Antibody Fv design against a WXG100 family protein

The target was a WXG100 family type VII secretion target from Actinomycetota: MAGQIRITPEDMHAQAGNYRKEADNVNNVIHNMDTLLHTLMGEWEGAASRSYNDRYQQLKPGFIQARDLINEIAAALDKTANTLSDTDNAIANGFRG

The starting Fv, with its heavy chain (HC) and light chain (LC) each numbered sequentially: VH: DVQLQESGPSLVKPSQTLSLTCSVTGDSITSNDWSWIRKFPGNRLEYMGFVLSDGIKAYNPSLKSRISITRDTSKNQYYLDLNSVTTEDTATYYCANGFFDYWGQGTLVTVSA VL: DIVLTQSPATLSVTPGNSVSLSCRASQSILTELHWYQQKSHESPRLLIKYATTLMSGIPSRFSGSGSGTDFTLSINSVETEDFGMYFCQQAYRLPYTFGGGTKLEIK

Structure prediction before any mutation:
Amino acid sequence: MAGQIRITPEDMHAQAGNYRKEADNVNNVIHNMDTLLHTLMGEWEGAASRSYNDRYQQLKPGFIQARDLINEIAAALDKTANTLSDTDNAIANGFRG
Amino acid sequence: DVQLQESGPSLVKPSQTLSLTCSVTGDSITSNDWSWIRKFPGNRLEYMGFVLSDGIKAYNPSLKSRISITRDTSKNQYYLDLNSVTTEDTATYYCANGFFDYWGQGTLVTVSA
Amino acid sequence: DIVLTQSPATLSVTPGNSVSLSCRASQSILTELHWYQQKSHESPRLLIKYATTLMSGIPSRFSGSGSGTDFTLSINSVETEDFGMYFCQQAYRLPYTFGGGTKLEIK
Repeated sequence: MAGQIRITPEDMHAQAGNYRKEADNVNNVIHNMDTLLHTLMGEWEGAASRSYNDRYQQLKPGFIQARDLINEIAAALDKTANTLSDTDNAIANGFRG
Repeated sequence: DVQLQESGPSLVKPSQTLSLTCSVTGDSITSNDWSWIRKFPGNRLEYMGFVLSDGIKAYNPSLKSRISITRDTSKNQYYLDLNSVTTEDTATYYCANGFFDYWGQGTLVTVSA
Repeated sequence: DIVLTQSPATLSVTPGNSVSLSCRASQSILTELHWYQQKSHESPRLLIKYATTLMSGIPSRFSGSGSGTDFTLSINSVETEDFGMYFCQQAYRLPYTFGGGTKLEIK
């Protein structure tokens, strides 16, 4: 279906950028939680603060995995866009050729 | 383009306070997290601390009693104050954003009598 | 604190050959490892974030791999501009820490 591609390579690169912004938001959440807990652990002693820190450390890999997945999607969008652009250029060059 | 530039004294006496300024251009100081890192003779890098965009701070525990990081939004600058320095604080000091993808040029500070 | 051990301390290579630099963490840091290059009289330059993600503008001959405790920076076909110091840094747990560095030098 050459010539009927509904999303352009440029649009796919833009969507990859939007996904990377969401990955950055996840990174900001992780960074903020790490910072808040680091500060809290320095000032709040006791079983409760250690328990909350332990629970967060158990959940943190899930947040990291979510960020990594979002970035994988963004990379796949860029790769697909590059493939579509190369195909369009190959068709155009062959036609001129 | 975000650019960071350190300024301040190159020589500080022991027991004094080391004060450095990082001037930020190309971004608002309140739109990012900002950090200080130092590099000792012998190529050892040490994260010192940072301030989040909302003003929350985190310091390396090894420096917590001596370090202060502050901001001035009207000048688009942030600052390092390190109290009670010794010769072991001799290092090249870098400002950087919170994820360390933008760095200043670095400024060598020597602590010597 | 999480200790990062880089090896070798110095790596001598002829341009055109490929090299691998090692970074080992004292505990699992998942994928929260970054690689920096620092040339003489320059500030550090972020090459790779989160173990494998190449930063924009970094040549594709650089790549990163690993997770958990063992990480590798690979440079395929080293060029003369690649010589300098390479540092790893963990961003898994505060305080963030750096490795001791690997010096990449011309043989």

All structures and binding changes described here were computational predictions, not experimental observations.

Step 1. HC Y59D/LC E32R changed HC Tyr59, which grazed target His38, and LC Glu32 in CDR-L1, which lay against target Ile64 and formed a salt bridge with Arg67. The pair was predicted to impair binding severely and was dropped. No reliable pose emerged. Facing Arg67 with another positive charge was a plausible cause, though the substitutions were not separated.

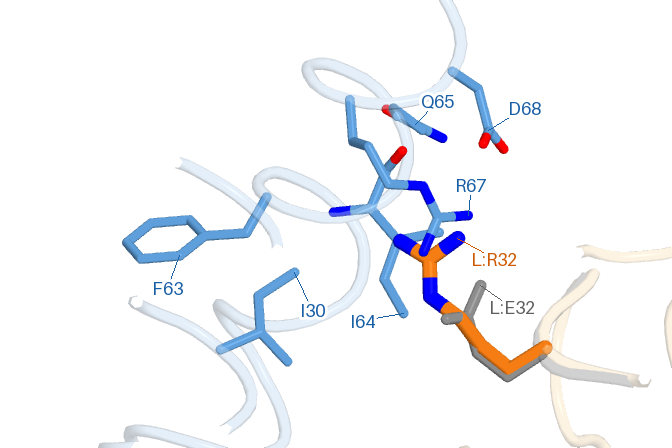
LC E32R overlaid on the parent's pose near target Ile64, Arg67 and Asp68, with the old side chain gray, the new one orange and the target blue. Throughout, dashed lines are the polar contacts of just the one model drawn; the text goes by what most predictions agree on, which may be fewer bonds.

Step 2. HC F99R replaced the CDR-H3 ring resting on target Asn27 and His31. It was predicted to be harmless but no better, so Phe99 stayed. Arginine hydrogen-bonded to target Asn28 instead, suggesting that the ring's packing was dispensable.

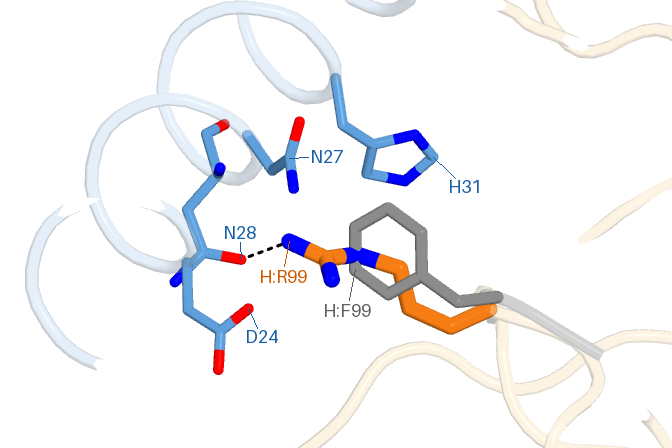
HC F99R with target Asp24, Asn27, Asn28 and His31.

Step 3. HC D33V/F99Y altered Asp33 in CDR-H1, at the fringe of target His31, and Phe99, which touched Asn27 and His31. Predicted affinity decreased, and the pair was discarded. The complex could not be modelled with confidence, so contacts offered no explanation.

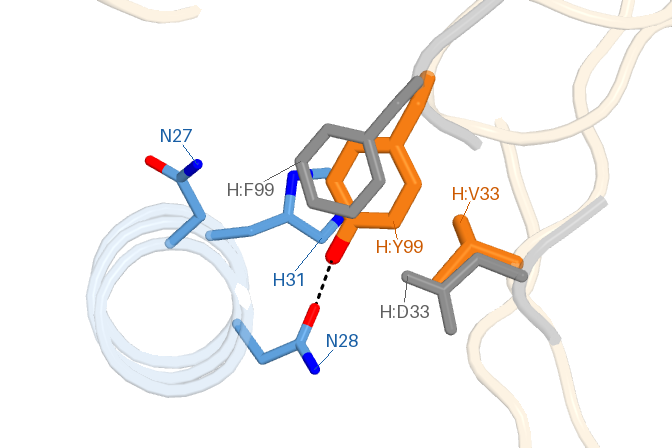
HC D33V/F99Y with target Asn27, Asn28 and His31.

Step 4. HC Y59H exchanged the CDR-H2 tyrosine that skimmed target His38. Predicted affinity hardly moved, and the parent sequence was retained. Histidine made the same marginal contact, as might be expected at the edge of the interface.

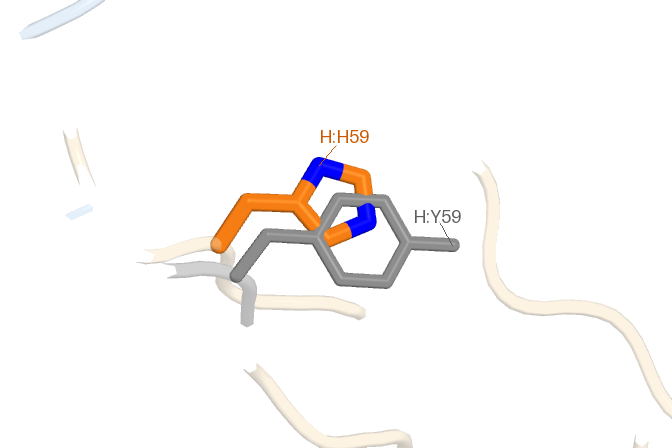
HC Y59H, with no target residue near enough to be drawn.

Step 5. HC L52Q/LC Y92R involved two packing residues. HC Leu52 sat on target Asn32 and Thr35, while LC Tyr92 in CDR-L3 covered target Lys60 and Ile64 and made a backbone hydrogen bond to Lys60. The pair was expected to hurt greatly and was rejected. There was no dependable pose. Lost nonpolar packing or a positive charge beside Lys60 could each have been responsible.

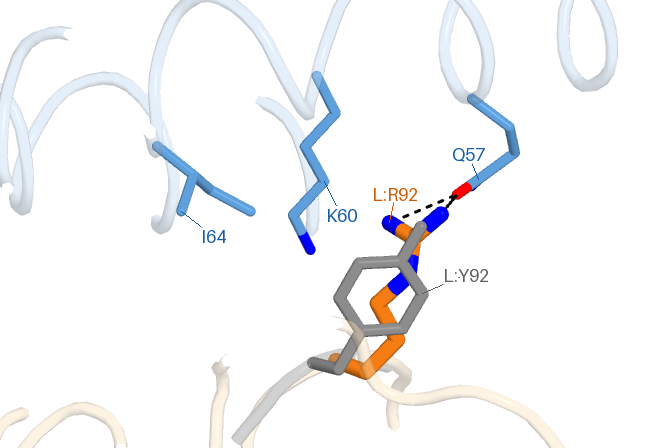
LC Y92R with target Gln57, Lys60 and Ile64.

Step 6. LC L30V/E32D shortened two CDR-L1 side chains: Leu30, on target Pro61, and Glu32, on target Ile64 and Arg67. This was predicted to be harmful, leaving the parent sequence in place. Valine touched Pro61 and Ile64, and aspartate kept both the Ile64 contact and the salt bridge, but LC Leu94 lost target Asp34. The shorter residues may have shifted the LC, although neither could be blamed individually.

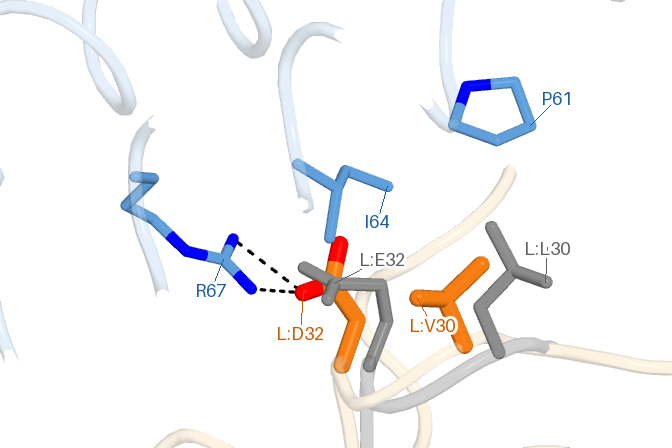
LC L30V/E32D with target Pro61, Ile64 and Arg67.

Step 7. HC F50Y/A58Y modified CDR-H2, where Phe50 rested on target His31 and Thr35, and Ala58 scarcely reached Thr35 and His38. The pair was predicted to improve binding and entered the parent sequence. Tyr50 preserved the packing and added a hydrogen bond to Thr35, while Tyr58 settled against His38. Elsewhere, LC Lys49 gained a salt bridge with target Asp24, HC Lys57 lost its backbone hydrogen bond to target Thr39, and HC Phe99 left His31. Fuller coverage of this helical face probably outweighed the losses, but each tyrosine's share was unknown.

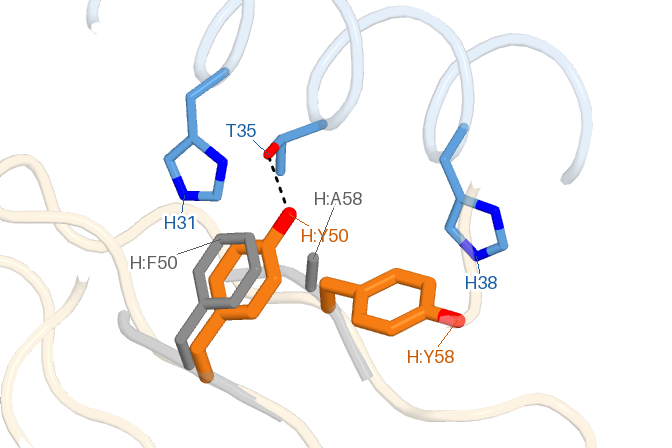
HC F50Y/A58Y with target His31, Thr35 and His38.

Step 8. LC T31R replaced a CDR-L1 threonine hydrogen-bonded to target Arg67 and Asp68. The predicted effect was neutral, and Thr31 was kept. Arginine formed a salt bridge with Asp68 but came close to the like charge of Arg67. The LC Lys49 bridge to target Asp24 and the LC Leu94 contact with target His38 also disappeared, so gains and losses apparently cancelled.

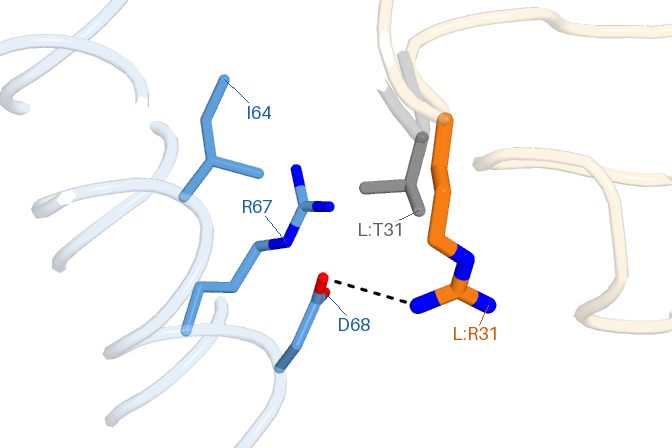
LC T31R with target Ile64, Arg67 and Asp68.

Step 9. LC Y96Q removed a CDR-L3 ring that both packed against and hydrogen-bonded to target His31. Predicted affinity increased, and the substitution was carried forward. Glutamine only brushed His31, so the contacts did not account for the gain. Relief of crowding was one possibility.

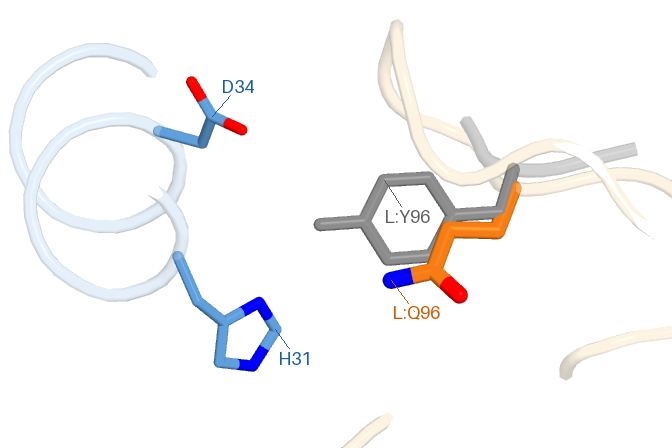
LC Y96Q with target His31 and Asp34.

Step 10. LC E32M took out the glutamate that touched target Ile64, paired with Arg67 and now also lay near the like charge of Asp68. It was predicted to be very harmful and was not adopted. No trustworthy pose remained. Methionine offers similar reach without a charge, so this single substitution suggested that the Arg67 salt bridge mattered far more than any repulsion from Asp68.

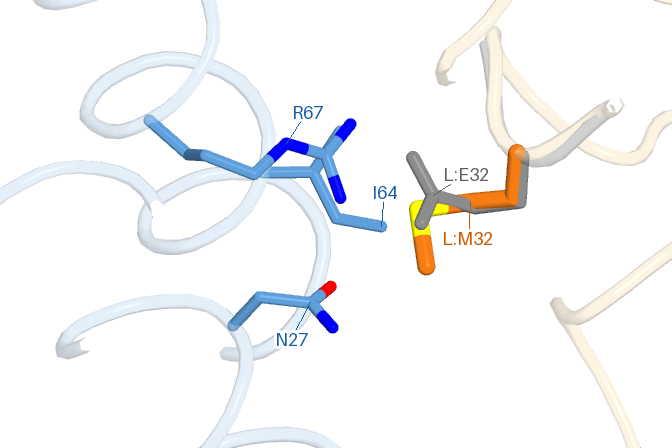
LC E32M overlaid on the parent's pose near target Asn27, Ile64 and Arg67.

Step 11. LC T53V swapped a hydroxyl for a methyl group on a CDR-L2 residue in glancing contact with target Asn71. It was expected to help and joined the parent sequence. Valine packed against Asn71, LC Tyr50 moved its hydrogen bond from target Asn27 to Asp24, and LC Glu32 no longer sat close to target Asp68. Closer packing and these small adjustments likely supplied the benefit.

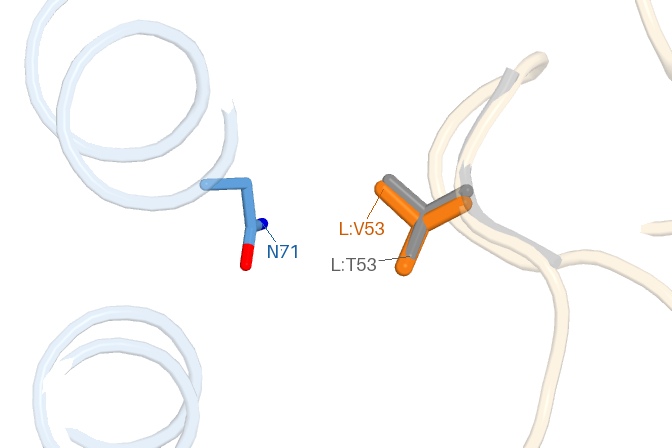
LC T53V with target Asn71.

Step 12. LC Y50K replaced the CDR-L2 tyrosine that hydrogen-bonded to target Asp24 and lay across Asn27 and Arg67. Predicted affinity decreased sharply, so Tyr50 stayed. The variant could not be placed reliably. Lysine might have paired with Asp24, but it probably could not replace a flat ring spanning two helices, and it brought positive charge toward Arg67.

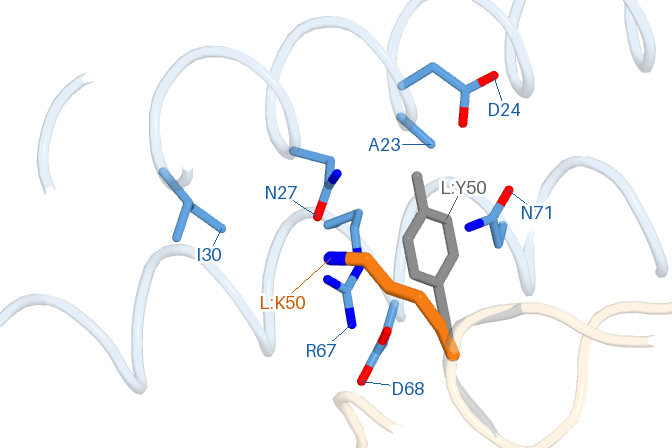
LC Y50K overlaid on the parent's pose near target Asp24, Asn27 and Arg67.

Step 13. HC Y58R changed the tyrosine lying against target His38. The substitution was predicted to impair binding strongly and was set aside. Arginine still touched His38, but HC Leu52 lost target Asn32 and LC Leu94 lost His38. Length alone seemed insufficient here, and a rigid, uncharged ring may have supported the neighbouring contacts better.

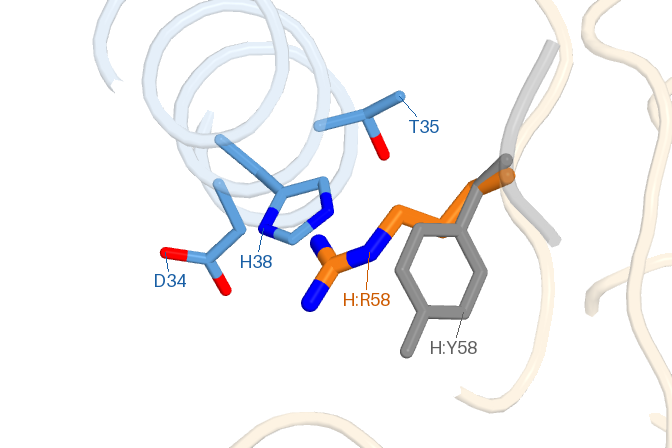
HC Y58R with target Asp34, Thr35 and His38.

Step 14. LC L30I introduced an isomer of the leucine resting on target Pro61. It was expected neither to help nor to hurt, and Leu30 remained. Isoleucine reached Ile64 as well as Pro61, as valine had in step 6. This nonpolar patch seemed to accept either shape without rewarding the extra contact.

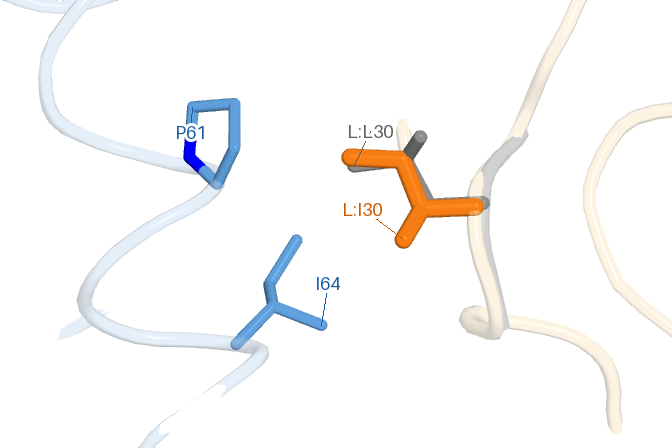
LC L30I with target Pro61 and Ile64.

Step 15. HC F99Y added a hydroxyl to Phe99, which by now rested on target Asp24. Predicted binding was essentially unchanged, and the parent sequence stood. Tyrosine touched Asp24 and Asn28 and hydrogen-bonded to the Asp24 backbone, perhaps merely replacing bonds to water. This pointed to HC D33V as the likelier problem in step 3, although the parent sequence had since changed.

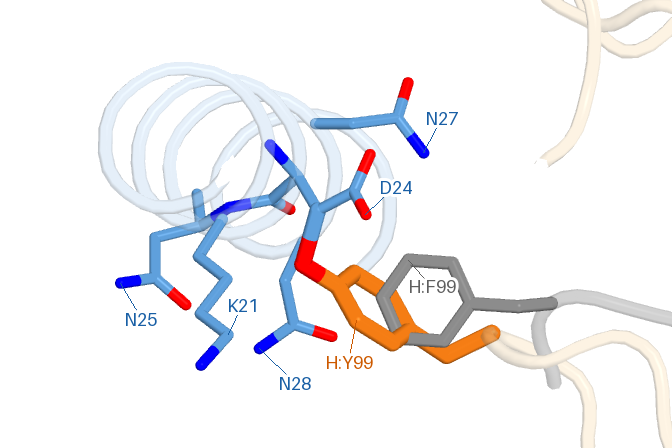
HC F99Y with target Asp24, Asn27 and Asn28.

Step 16. HC F99S traded the ring on target Asp24 for a small polar side chain. It was predicted to be harmless, with no gain, and was not taken up. Serine made no persistent target contact. Together with the arginine and tyrosine results, this implied that the position contributed little.

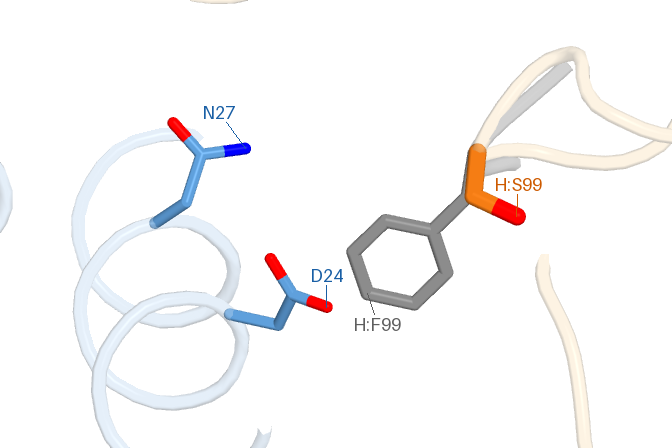
HC F99S with target Asp24 and Asn27.

The best design combined HC F50Y/A58Y with LC T53V/Y96Q. It had a confidently modelled interface and was predicted to bind far better than the starting Fv: VH: DVQLQESGPSLVKPSQTLSLTCSVTGDSITSNDWSWIRKFPGNRLEYMGYVLSDGIKYYNPSLKSRISITRDTSKNQYYLDLNSVTTEDTATYYCANGFFDYWGQGTLVTVSA VL: DIVLTQSPATLSVTPGNSVSLSCRASQSILTELHWYQQKSHESPRLLIKYATVLMSGIPSRFSGSGSGTDFTLSINSVETEDFGMYFCQQAYRLPQTFGGGTKLEIK

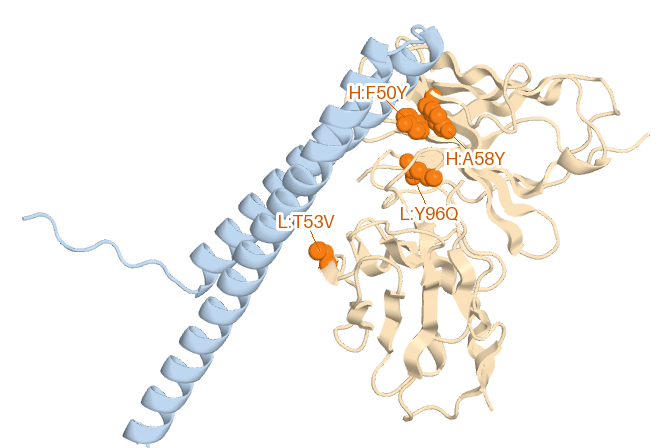
The final complex, with the target pale blue, the Fv pale orange and the side chains that differ from the start as orange spheres.

Overall, the predictions favored an acidic residue at LC 32 facing target Arg67, preferably glutamate, and tyrosine at LC 50 across target Asp24, Asn27 and Arg67. On the HC, they favored the pair of tyrosines at 50 and 58, covering target His31, Thr35 and His38. Valine was preferred to threonine at LC 53 beside target Asn71, and glutamine to tyrosine at LC 96 near target His31. HC Leu52 and LC Tyr92 appeared worth preserving for their packing, though they were only changed together.

HC 99 tolerated varied side chains, while HC 59 accepted histidine, LC 30 isoleucine and LC 31 arginine, all without predicted gain. The predictions argued against removing the negative charge at LC 32 and against replacing the rings at LC 50 or HC 58 with long basic side chains. An added contact or hydrogen bond did not by itself signal higher predicted affinity.